# Shaping a minibinder against a polyketide cyclase

The target is a polyketide cyclase from Pseudomonadota.

Target sequence: MAKVEYSAVVDGGAERVWDVLKRFGKISQWHPAIPQSVIEDGQPDGLVGCIRRLTLQDGAILREQLLSIDAVNLQFSYRFVEAPLPVDNYVLTVRLIPLTGKDETVILWSATFDTREPDPAGQWTSTIESLIVGGHESLQVYLNQTATA

Starting binder: QLSSSERFDRLFEKFLERYNSFMSAYERDGGNSDSQEEQARSLRSIRSMLMQIAPASAAARAAAQ

Co-folded model of the target and the binder:
């Protein structure tokens, strides 16, 4: 089992960051690598068990199932149902930690997965981290662009 | 102590080195197994995603200057 953990600050209050991230089916609004996102089968967005179907720029499909969502602790998790990645049992957990007295939030990103082929050099771990860090940066850009003027 | 954008750039550079090395060998040999074909498809999709992210990372770095 491989693990990627990444934590960093975004410039935005936790309620605002949560409002963006809790809309599970709306990731295409802020993630530049995901031009299309829809919740499958007409399910309510944010219902545990719902699946978001993501169409990537190259036409590849990524399907992700919501496993948990906790608005009190500002945490959610999801798994890959279908992904253009040679990994199994992929679970990502996202947790927000508000910084007291600041308009800033720490985001903890934690992924666990199994590689289908041996990965002794940790190349899939490094690749997954690049996607996570890139997602974090994309979220920061989105928060900057949508800040009230 | 790397900013998030600097960390992304290092990881992306490392990915591209792997991508180029794998694809050079894969194209030369013509793809000899289902595992190699799966990896090639995966790496192409990941490269596409990282290329879409890279302008945002560069913009975030410029704003921090």
């Amino acid at each position: 089992m491989a693990k990627v953990e990444y934590s960093a600050v975004v410039d935005g209050g936790a309620e605002r960051v949560w409002d963006v991230l809790k809309r599970f089916g709306k990731i295409s609004q802020w993630h530049p690598a995901i031009p299309q996102s829809v919740i499958e089968d007409g399910q309510p967005d944010g219902l545990v068990g719902c699946i978001r179907r993501l169409t990537l720029q190259d036409g590849a499909i990524l399907r992700e199932q919501l496993l948990s969502i906790d608005a009190v602790n500002l945490q959610f998790s999801y798994r890959f149902v279908e992904a253009p990645l040679p990994v199994d049992n992929y679970v990502l957990t996202v947790r927000l930690i508000p910084l007291t007295g600041k308009d800033e939030t720490v985001i903890l990103w934690s992924a666990t997965f199994d590689t289908r082929e041996p990965d002794p050099a940790g190349q899939w771990t490094s690749t997954i981290e690049s996607l996570i860090v890139g997602g974090h940066e994309s979220l920061q850009v989105y928060l900057n662009q949508t800040a009230t003027a | 102590q790397l900013s998030s954008s600097e960390r992304f750039d290092r990881l992306f550079e490392k990915f591209l080195e792997r991508y180029n090395s794998f694809m050079s060998a894969y194209e030369r040999d013509g793809g000899n197994s289902d595992s190699q074909e799966e990896q090639a498809r995966s790496l192409r999709s990941i490269r596409s995603m990282l290329m879409q992210i890279a302008p945002a990372s560069a913009a975030a770095r410029a704003a921090a200057q």

Every structure and binding verdict here comes from computation, and none from experiment.

## Variant 1

What happens if the binder changes Ser4 to Val, Arg7 to Leu and Ser48 to His? In the starting design, our first template, Ser4 hydrogen-bonds to target Tyr6 and Glu137, Arg7 forms a salt bridge with target Glu129, and Ser48 hardly reaches the target.

The variant ranks about level, so the template stays. Val4 meets target His136 and Glu137, and Leu7 meets Tyr6 and Val133, so nonpolar packing may offset the lost polar bonds.

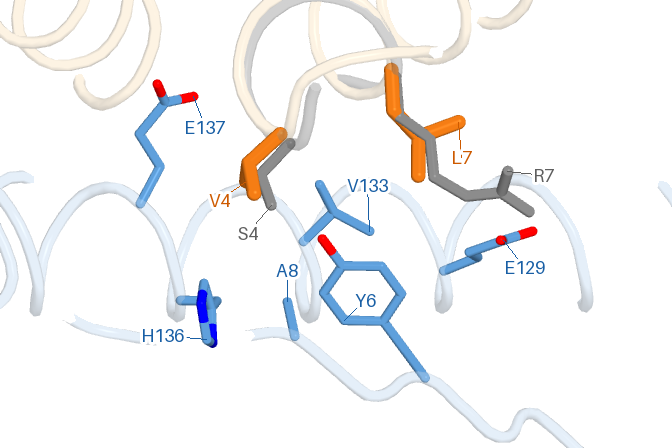
Ser4 to Val and Arg7 to Leu near target Tyr6, Glu129 and Glu137, with old side chains gray, new ones orange and target residues blue. Only one of the repeated predictions is pictured each time, with dashes for its possible hydrogen bonds; some don't hold up in repeat predictions, and the text doesn't count them.

## Variant 2

How about Lys14 to Arg, Ser35 to Thr and Gln52 to Met? Lys14 grazes target Ser126, Ser35 hydrogen-bonds to target Glu117, and Gln52 lies against target Ala33 and Gln57.

Predicted binding is essentially unchanged, and the template stands. Arg14 finds no lasting partner, Thr35 packs against Glu117, and Met52 keeps the same neighbours, suggesting that position 52 needs no amide.

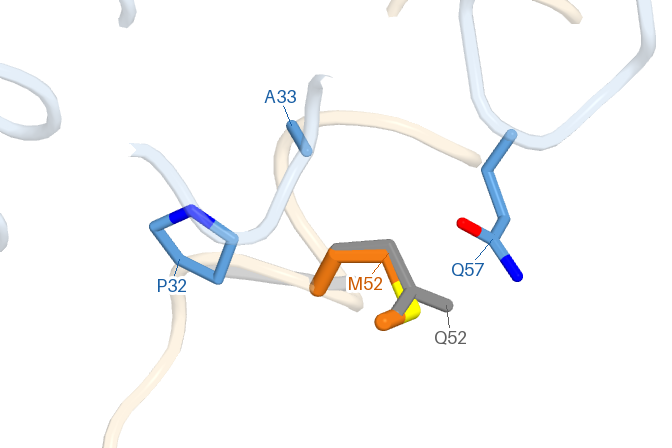
Gln52 to Met beside target Pro32, Ala33 and Gln57.

## Variant 3

What follows from Phe8 to His, Arg18 to Ile, Arg44 to Lys and Ser48 to Thr? Phe8 covers target Ser130 and Gly134, while Arg18 hydrogen-bonds to target Gln123 and Thr127 and leans on Trp124. The other two are peripheral.

This is a far poorer predicted binder. His8 shifts to target Val133 and Glu137, and Ile18 touches only Gln123. Losing cover at both sites is a plausible cause.

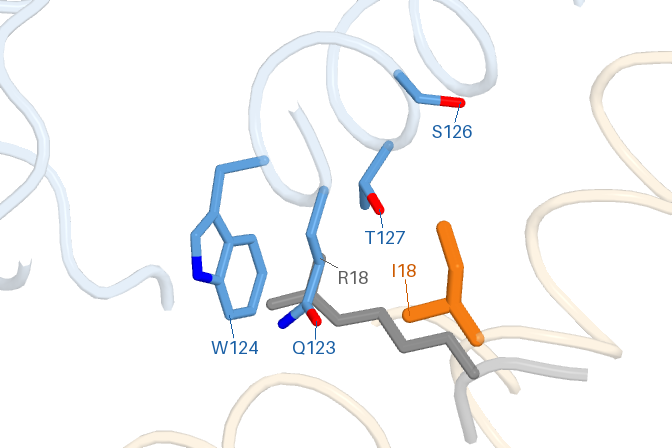
Arg18 to Ile near target Gln123, Trp124 and Thr127.

## Variant 4

Where do Phe8 to Lys, Arg18 to Lys and Ser45 to Pro lead? The first two hold opposite ends of a target helix, and Ser45 hydrogen-bonds to target Asp58.

The variant ranks far lower, with no reliable placement on the target. Proline may disrupt the binder's second helix, and Lys8 puts charge where a ring packed.

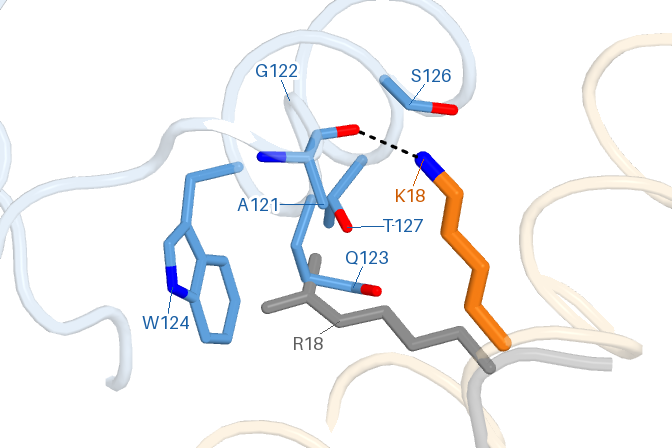
Arg18 to Lys near target Gln123, Trp124 and Thr127.

## Variant 5

What of Lys14 to Ser, Arg18 to Tyr, Leu50 to His and Ala60 to Tyr? Arg18 contacts target Gln123, Trp124 and Thr127, and Leu50 rests on target Ser130 and Leu131. Lys14 and Ala60 make only glancing contact.

By the model, binding is much less likely. Tyr60 reaches target Gln140 and Val141, but Tyr18 retains only Gln123, and His50 nearly disengages. The polar histidine probably suits Leu131 poorly.

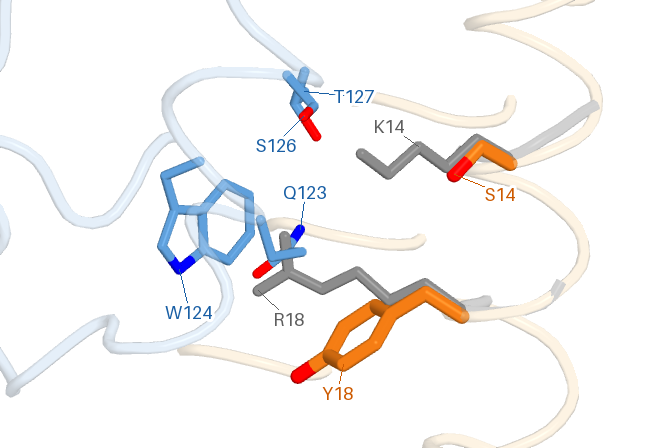
Arg18 to Tyr and Lys14 to Ser near target Gln123, Trp124 and Ser126.

## Variant 6

How does the binder fare with Ser5 to Ala, Ile46 to Val, Arg47 to Lys and Gln52 to Pro? Ile46 touches target Leu85, Trp124 and Thr127, and Gln52 touches target Ala33 and Gln57. Ser5 and Arg47 have little or no contact.

Its rank hardly moves, and the template remains. The shorter Val46 keeps only Thr127, while Pro52 meets target Pro32 and Ala33. New hydrogen bonds to target Glu137, from binder Ser57 and the Ala5 backbone, may compensate.

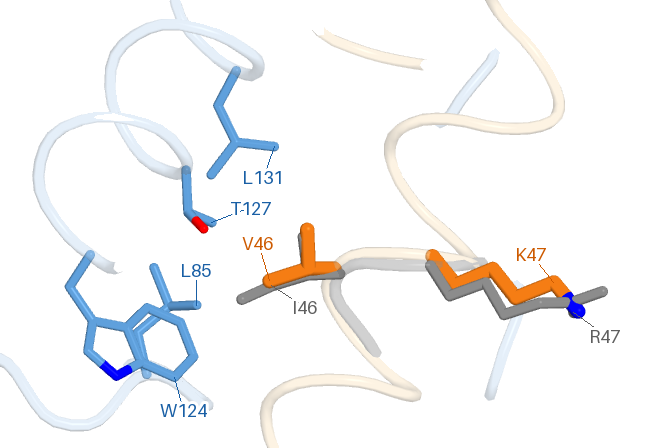
Ile46 to Val and Arg47 to Lys near target Leu85, Trp124 and Thr127.

## Variant 7

What do Arg7 to Thr, Leu11 to Ala, Arg18 to Glu and Ile53 to Val produce? Arg7 and Leu11 both contact target Glu129, Arg18 bonds to target Gln123 and Thr127, and Ile53 sits among target His31, Ala33 and Gly134.

The result ranks much lower. The Glu129 salt bridge and position 18's hydrogen bonds vanish, Ala11 scarcely reaches the target, and Val53 leaves His31 and Ala33. Shortening so many side chains probably underfills the interface.

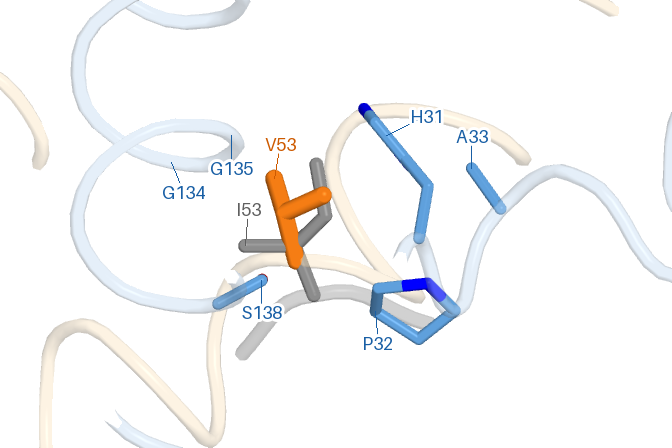
Ile53 to Val near target His31, Pro32, Ala33 and Gly134.

## Variant 8

What about Phe8 to Arg, Phe15 to Met, Gln39 to Lys and Ile53 to Tyr? Phe8 and Ile53 flank target Gly134, Phe15 covers target Thr127, and Gln39 rests against target Trp124.

This variant is far less likely to bind, by the model, which cannot settle on a pose. Added charge or crowding around Gly134 could be responsible.

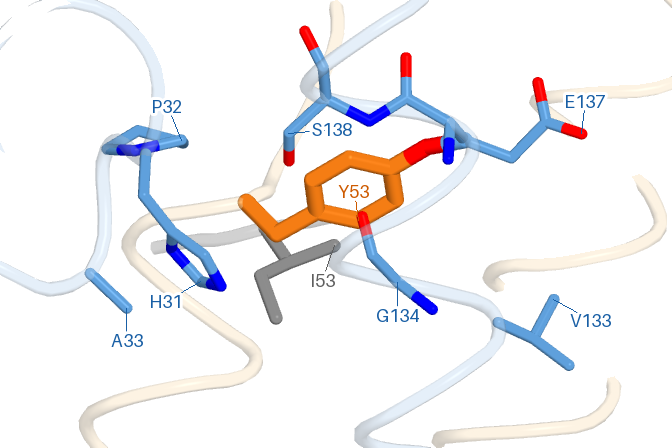
Ile53 to Tyr near target His31, Ala33 and Gly134.

## Variant 9

What comes of Arg7 to His, Phe8 to Val, Ser42 to Gln and Arg44 to Gln? Arg7 pairs with target Glu129, Phe8 covers target Gly134, Ser42 bonds to the backbone of target Pro84, and Arg44 brushes target Asp58.

A much poorer predicted binder emerges, with an uncertain position on the target. The missing Phe8 ring is a suspect, since each variant lacking it has dropped.

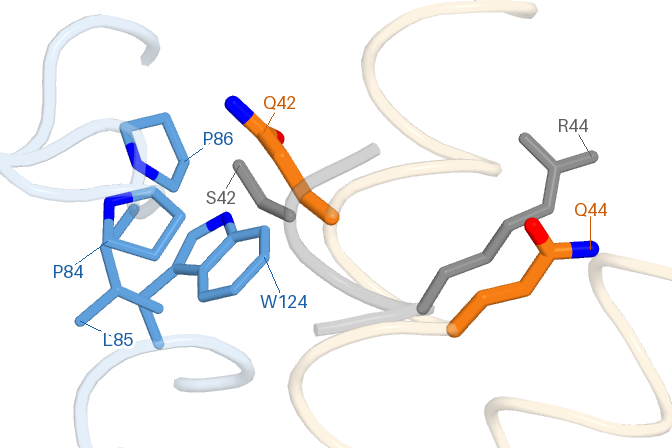
Ser42 to Gln and Arg44 to Gln near target Pro84, Pro86 and Trp124.

## Variant 10

How do Lys14 to Pro, Arg18 to Gln and Ser48 to Ala play out? Of these, only Arg18 is well engaged, with target Gln123, Trp124 and Thr127.

The variant ranks lower. Gln18 merely skims Gln123, and Pro14 has no stable partner. Lost contact with Trp124 and a proline within the first helix could both contribute.

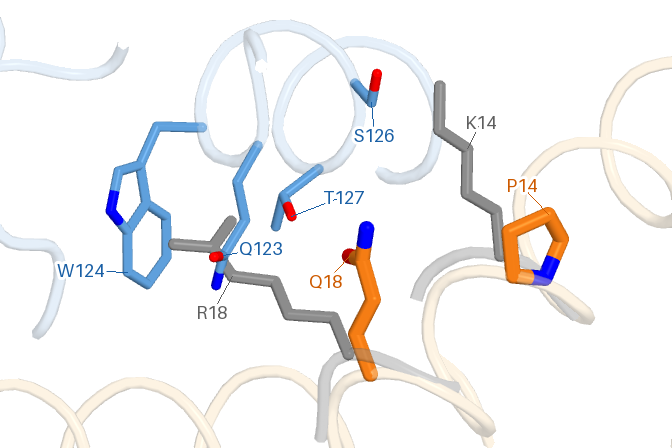
Arg18 to Gln and Lys14 to Pro near target Gln123, Trp124 and Ser126.

## Variant 11

What is the effect of Ser4 to Gln, Arg7 to Gln and Leu50 to Phe? Ser4 bonds to target Tyr6 and Glu137, Arg7 to target Glu129, and Leu50 contacts target Ser130 and Leu131.

The model finds binding less likely. Gln4 hydrogen-bonds to target Val9 and His136, and Gln7 to Tyr6, but the salt bridge is gone. Phe50 keeps leucine's partners, yet binder Arg18 loses Gln123, so extra bulk may disturb the fit.

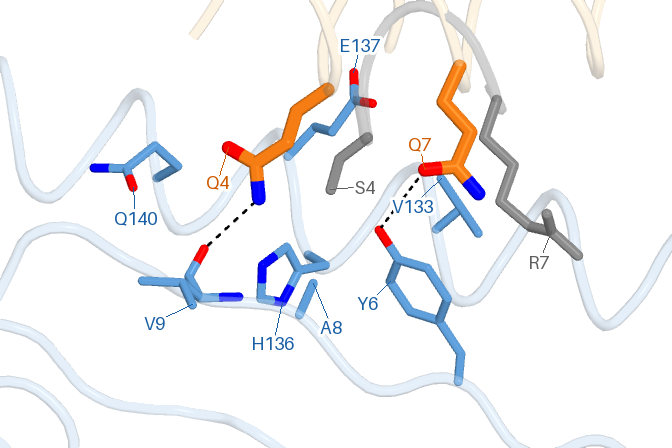
Ser4 to Gln and Arg7 to Gln near target Tyr6, Val9 and His136.

## Variant 12

What happens with Ser42 to Gln, Ser45 to Arg and Ile53 to Leu? The serines bond to target Pro84 and Asp58 respectively, and Ile53 contacts target His31, Ala33 and Gly134.

It is a comparable predicted binder, so the template is kept. Arg45 forms a salt bridge with Asp58, and Leu53 adds target Pro32 and Leu131. However, Gln42 drops the Pro84 bond, and binder Glu38 loses its salt bridge to target Arg116, perhaps cancelling the gains.

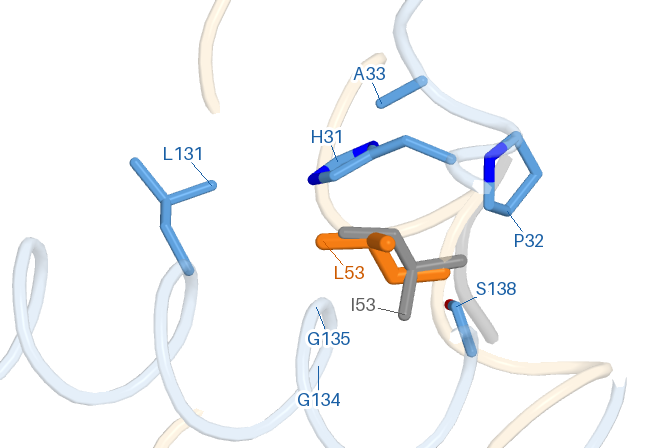
Ile53 to Leu among target His31, Pro32, Ala33, Leu131 and Gly134.

## Variant 13

Where do Lys14 to Arg, Arg18 to Phe, Ser42 to Ala and Ala56 to Pro take us? Arg18 engages target Gln123, Trp124 and Thr127, and Ser42 meets target Pro84 and Pro86. Lys14 and Ala56 are barely involved.

This is a better predicted binder, and all four changes enter the template. Phe18 packs against Gln123 and Trp124, while Arg14 hydrogen-bonds to the backbone of target Ala121 and Gly122. Ala42 keeps Pro86, and Pro56 has no lasting contact. Arg14 found no partner in variant 2, so it may depend on Phe18, though neither is tested alone.

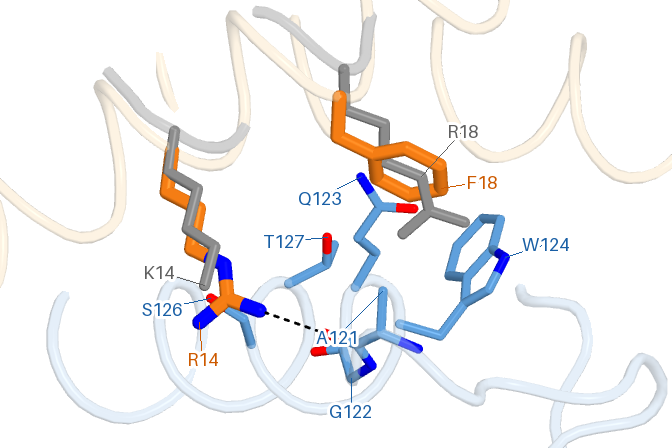
Arg18 to Phe and Lys14 to Arg near target Ala121, Gly122, Gln123 and Trp124.

## Variant 14

What about Leu11 to Gln, Ser45 to Ile, Leu50 to Trp and Gln52 to Tyr? Leu11 now spans target Glu129, Ser130 and Val133. Ser45 bonds to target Asp58, Leu50 meets target Ser130 and Leu131, and Gln52 meets target Ala33 and Gln57.

Against the new template, this ranks lower. Gln11 hydrogen-bonds to Glu129, but binder Arg7 loses its salt bridge there. Ile45 cannot keep the Asp58 bond, and Trp50 leaves Leu131, perhaps because it is too large.

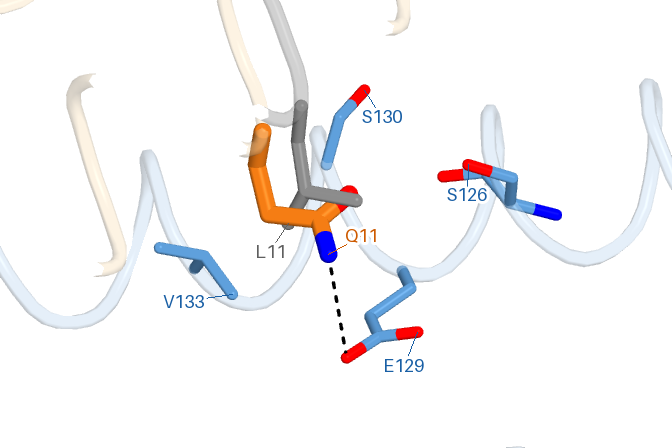
Leu11 to Gln beside target Glu129, Ser130 and Val133.

## Variant 15

How does the binder respond to Phe15 to His, Glu38 to Asn, Ala42 to Lys and Met49 to Phe? Phe15 covers target Thr127, Glu38 pairs with target Arg116, Ala42 touches target Pro86, and Met49 contacts target Ala33, Leu56 and Leu131.

It becomes a poorer predicted binder. His15 bonds to Thr127 and Phe49 gains neighbours, but Asn38 disengages and Lys42 brings positive charge close to Arg116. Trading attraction for repulsion is a likely cost.

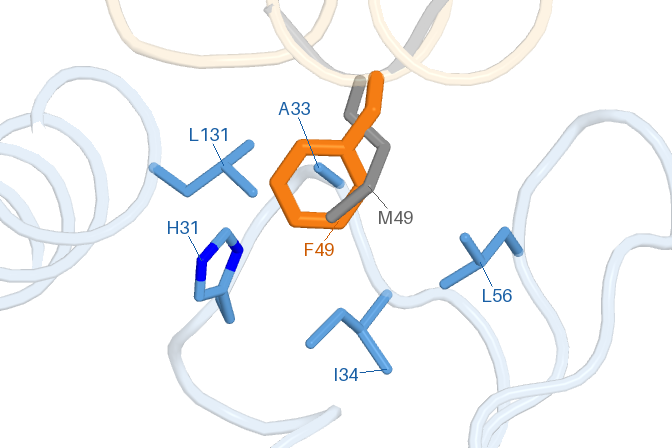
Met49 to Phe among target His31, Ala33, Ile34, Leu56 and Leu131.

## Variant 16

What follows from Phe8 to Arg, Leu11 to Val, Phe18 to Gln and Glu38 to Arg? Phe8 and Leu11 share target Val133, Phe18 lies against target Gln123 and Trp124, and Glu38 pairs with target Arg116.

Binding is less likely, by the model. Arg8 gains a salt bridge to target Glu137 but leaves Gly134, Val11 keeps its neighbours, Gln18 leaves Trp124, and Arg38 disengages. New polar bonds apparently cannot make up for the lost rings and the Arg116 pairing.

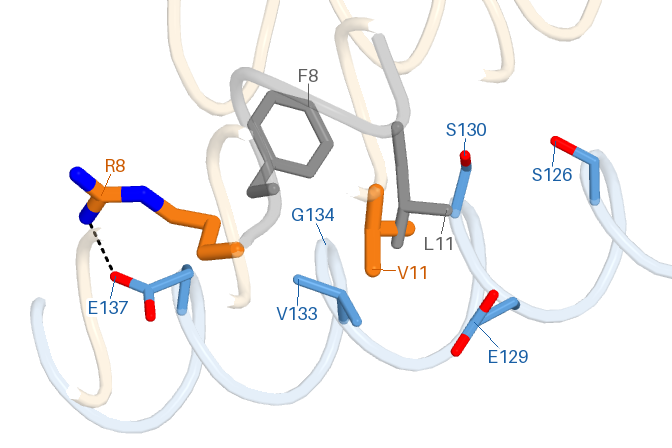
Leu11 to Val and Phe8 to Arg near target Ser130, Val133 and Glu137.

## Variant 17

What do Phe15 to Thr, Gln39 to Arg, Leu50 to Ala and Gln52 to Asp bring? Phe15 covers target Thr127, Gln39 now hydrogen-bonds to target Trp124, Leu50 meets target Leu131, and Gln52 meets target Ala33.

The variant ranks far lower, and no dependable complex is predicted. Shrinking Phe15 and Leu50 probably strips away central nonpolar packing.

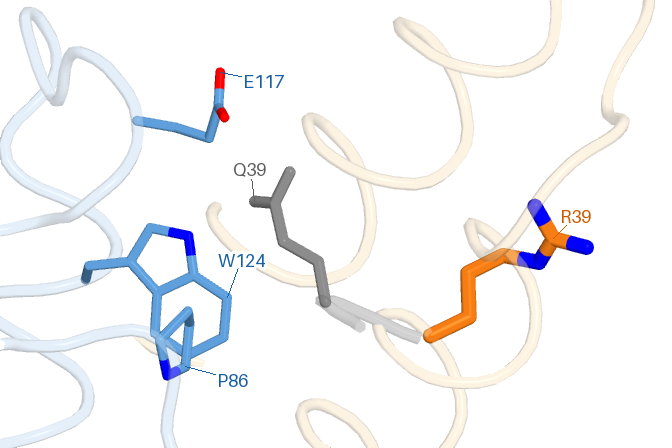
Gln39 to Arg, overlaid on the template's pose, near target Pro86, Glu117 and Trp124.

## Variant 18

How about Leu11 to Lys, Glu38 to Lys, Leu43 to Arg and Met49 to Asn? Leu11 touches target Val133, Glu38 pairs with target Arg116, Leu43 meets target Trp124, and Met49 meets target Leu56 and Leu131.

The model rates binding far less likely and finds no trustworthy arrangement. Polar groups replace greasy side chains, and Lys38 would be expected to repel Arg116.

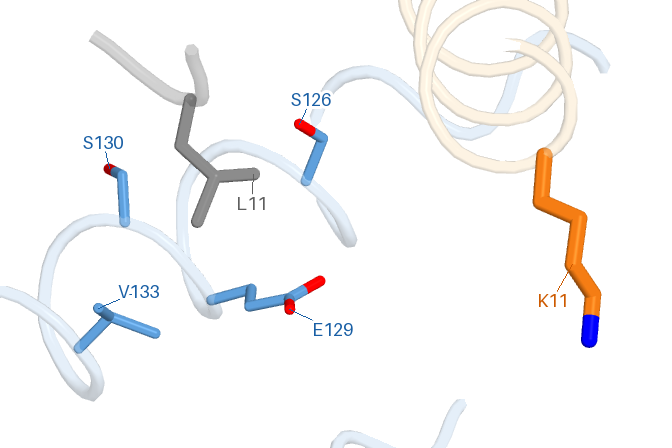
Leu11 to Lys, overlaid on the template's pose, near target Glu129, Ser130 and Val133.

## Variant 19

What happens with Asp29 to Thr, Gln52 to Thr and Ser57 to Val? Binder Gln52 lies against target Ala33 and Gln57, while Asp29 and Ser57 have no regular partners.

The variant ranks higher and becomes the template. Thr52 adds target Pro32, Val57 packs against target Glu137, and Thr29 still makes no steady contact. Extra packing at the rim may explain the gain, though no change is isolated.

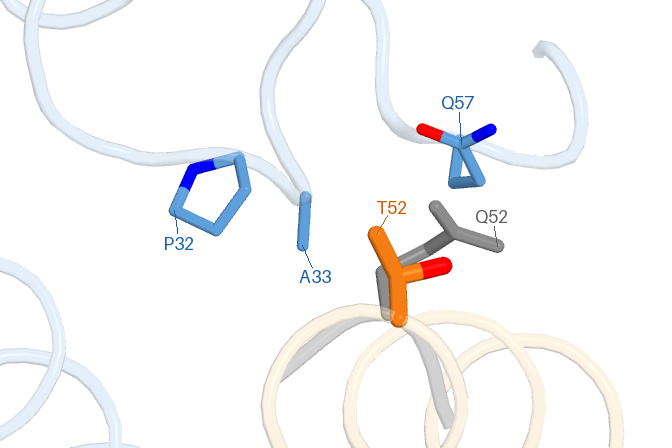
Gln52 to Thr beside target Pro32, Ala33 and Gln57.

## What this target wants

The best design combines variants 13 and 19 and is a better predicted binder than the start, with a confidently modelled interface.

Final binder: QLSSSERFDRLFERFLEFYNSFMSAYERTGGNSDSQEEQARALRSIRSMLMTIAPPVAAARAAAQ

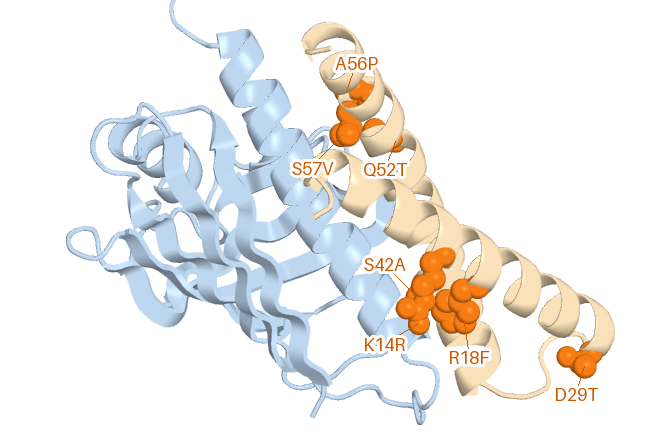
The final complex, with the target pale blue, the binder pale orange and side chains that differ from the start as orange spheres.

Because changes always came in groups, advice on any one position is an inference. The predictions favor nonpolar cover along the target helix from Gln123 to Gly134, supplied by binder Phe8, Leu11, Phe15 and Phe18 on one helix and Leu43, Ile46, Met49, Leu50 and Ile53 on the other. Every variant replacing Phe8, Leu11, Phe15, Met49 or Leu50 ranks lower, whereas Val46 and Leu53 appear tolerated.

Around that core, the predictions favor binder Arg14 bonding to the target backbone, with Phe18 nearby, Arg7 facing target Glu129, Glu38 facing target Arg116, and Gln39 against target Trp124. Compact side chains such as binder Ala42, Thr52 and Val57 suit the edges. They disfavor charge in the nonpolar core, rings at binder position 50, and positive residues at binder positions 38, 39 and 42, on the side facing target Arg116 and Trp124.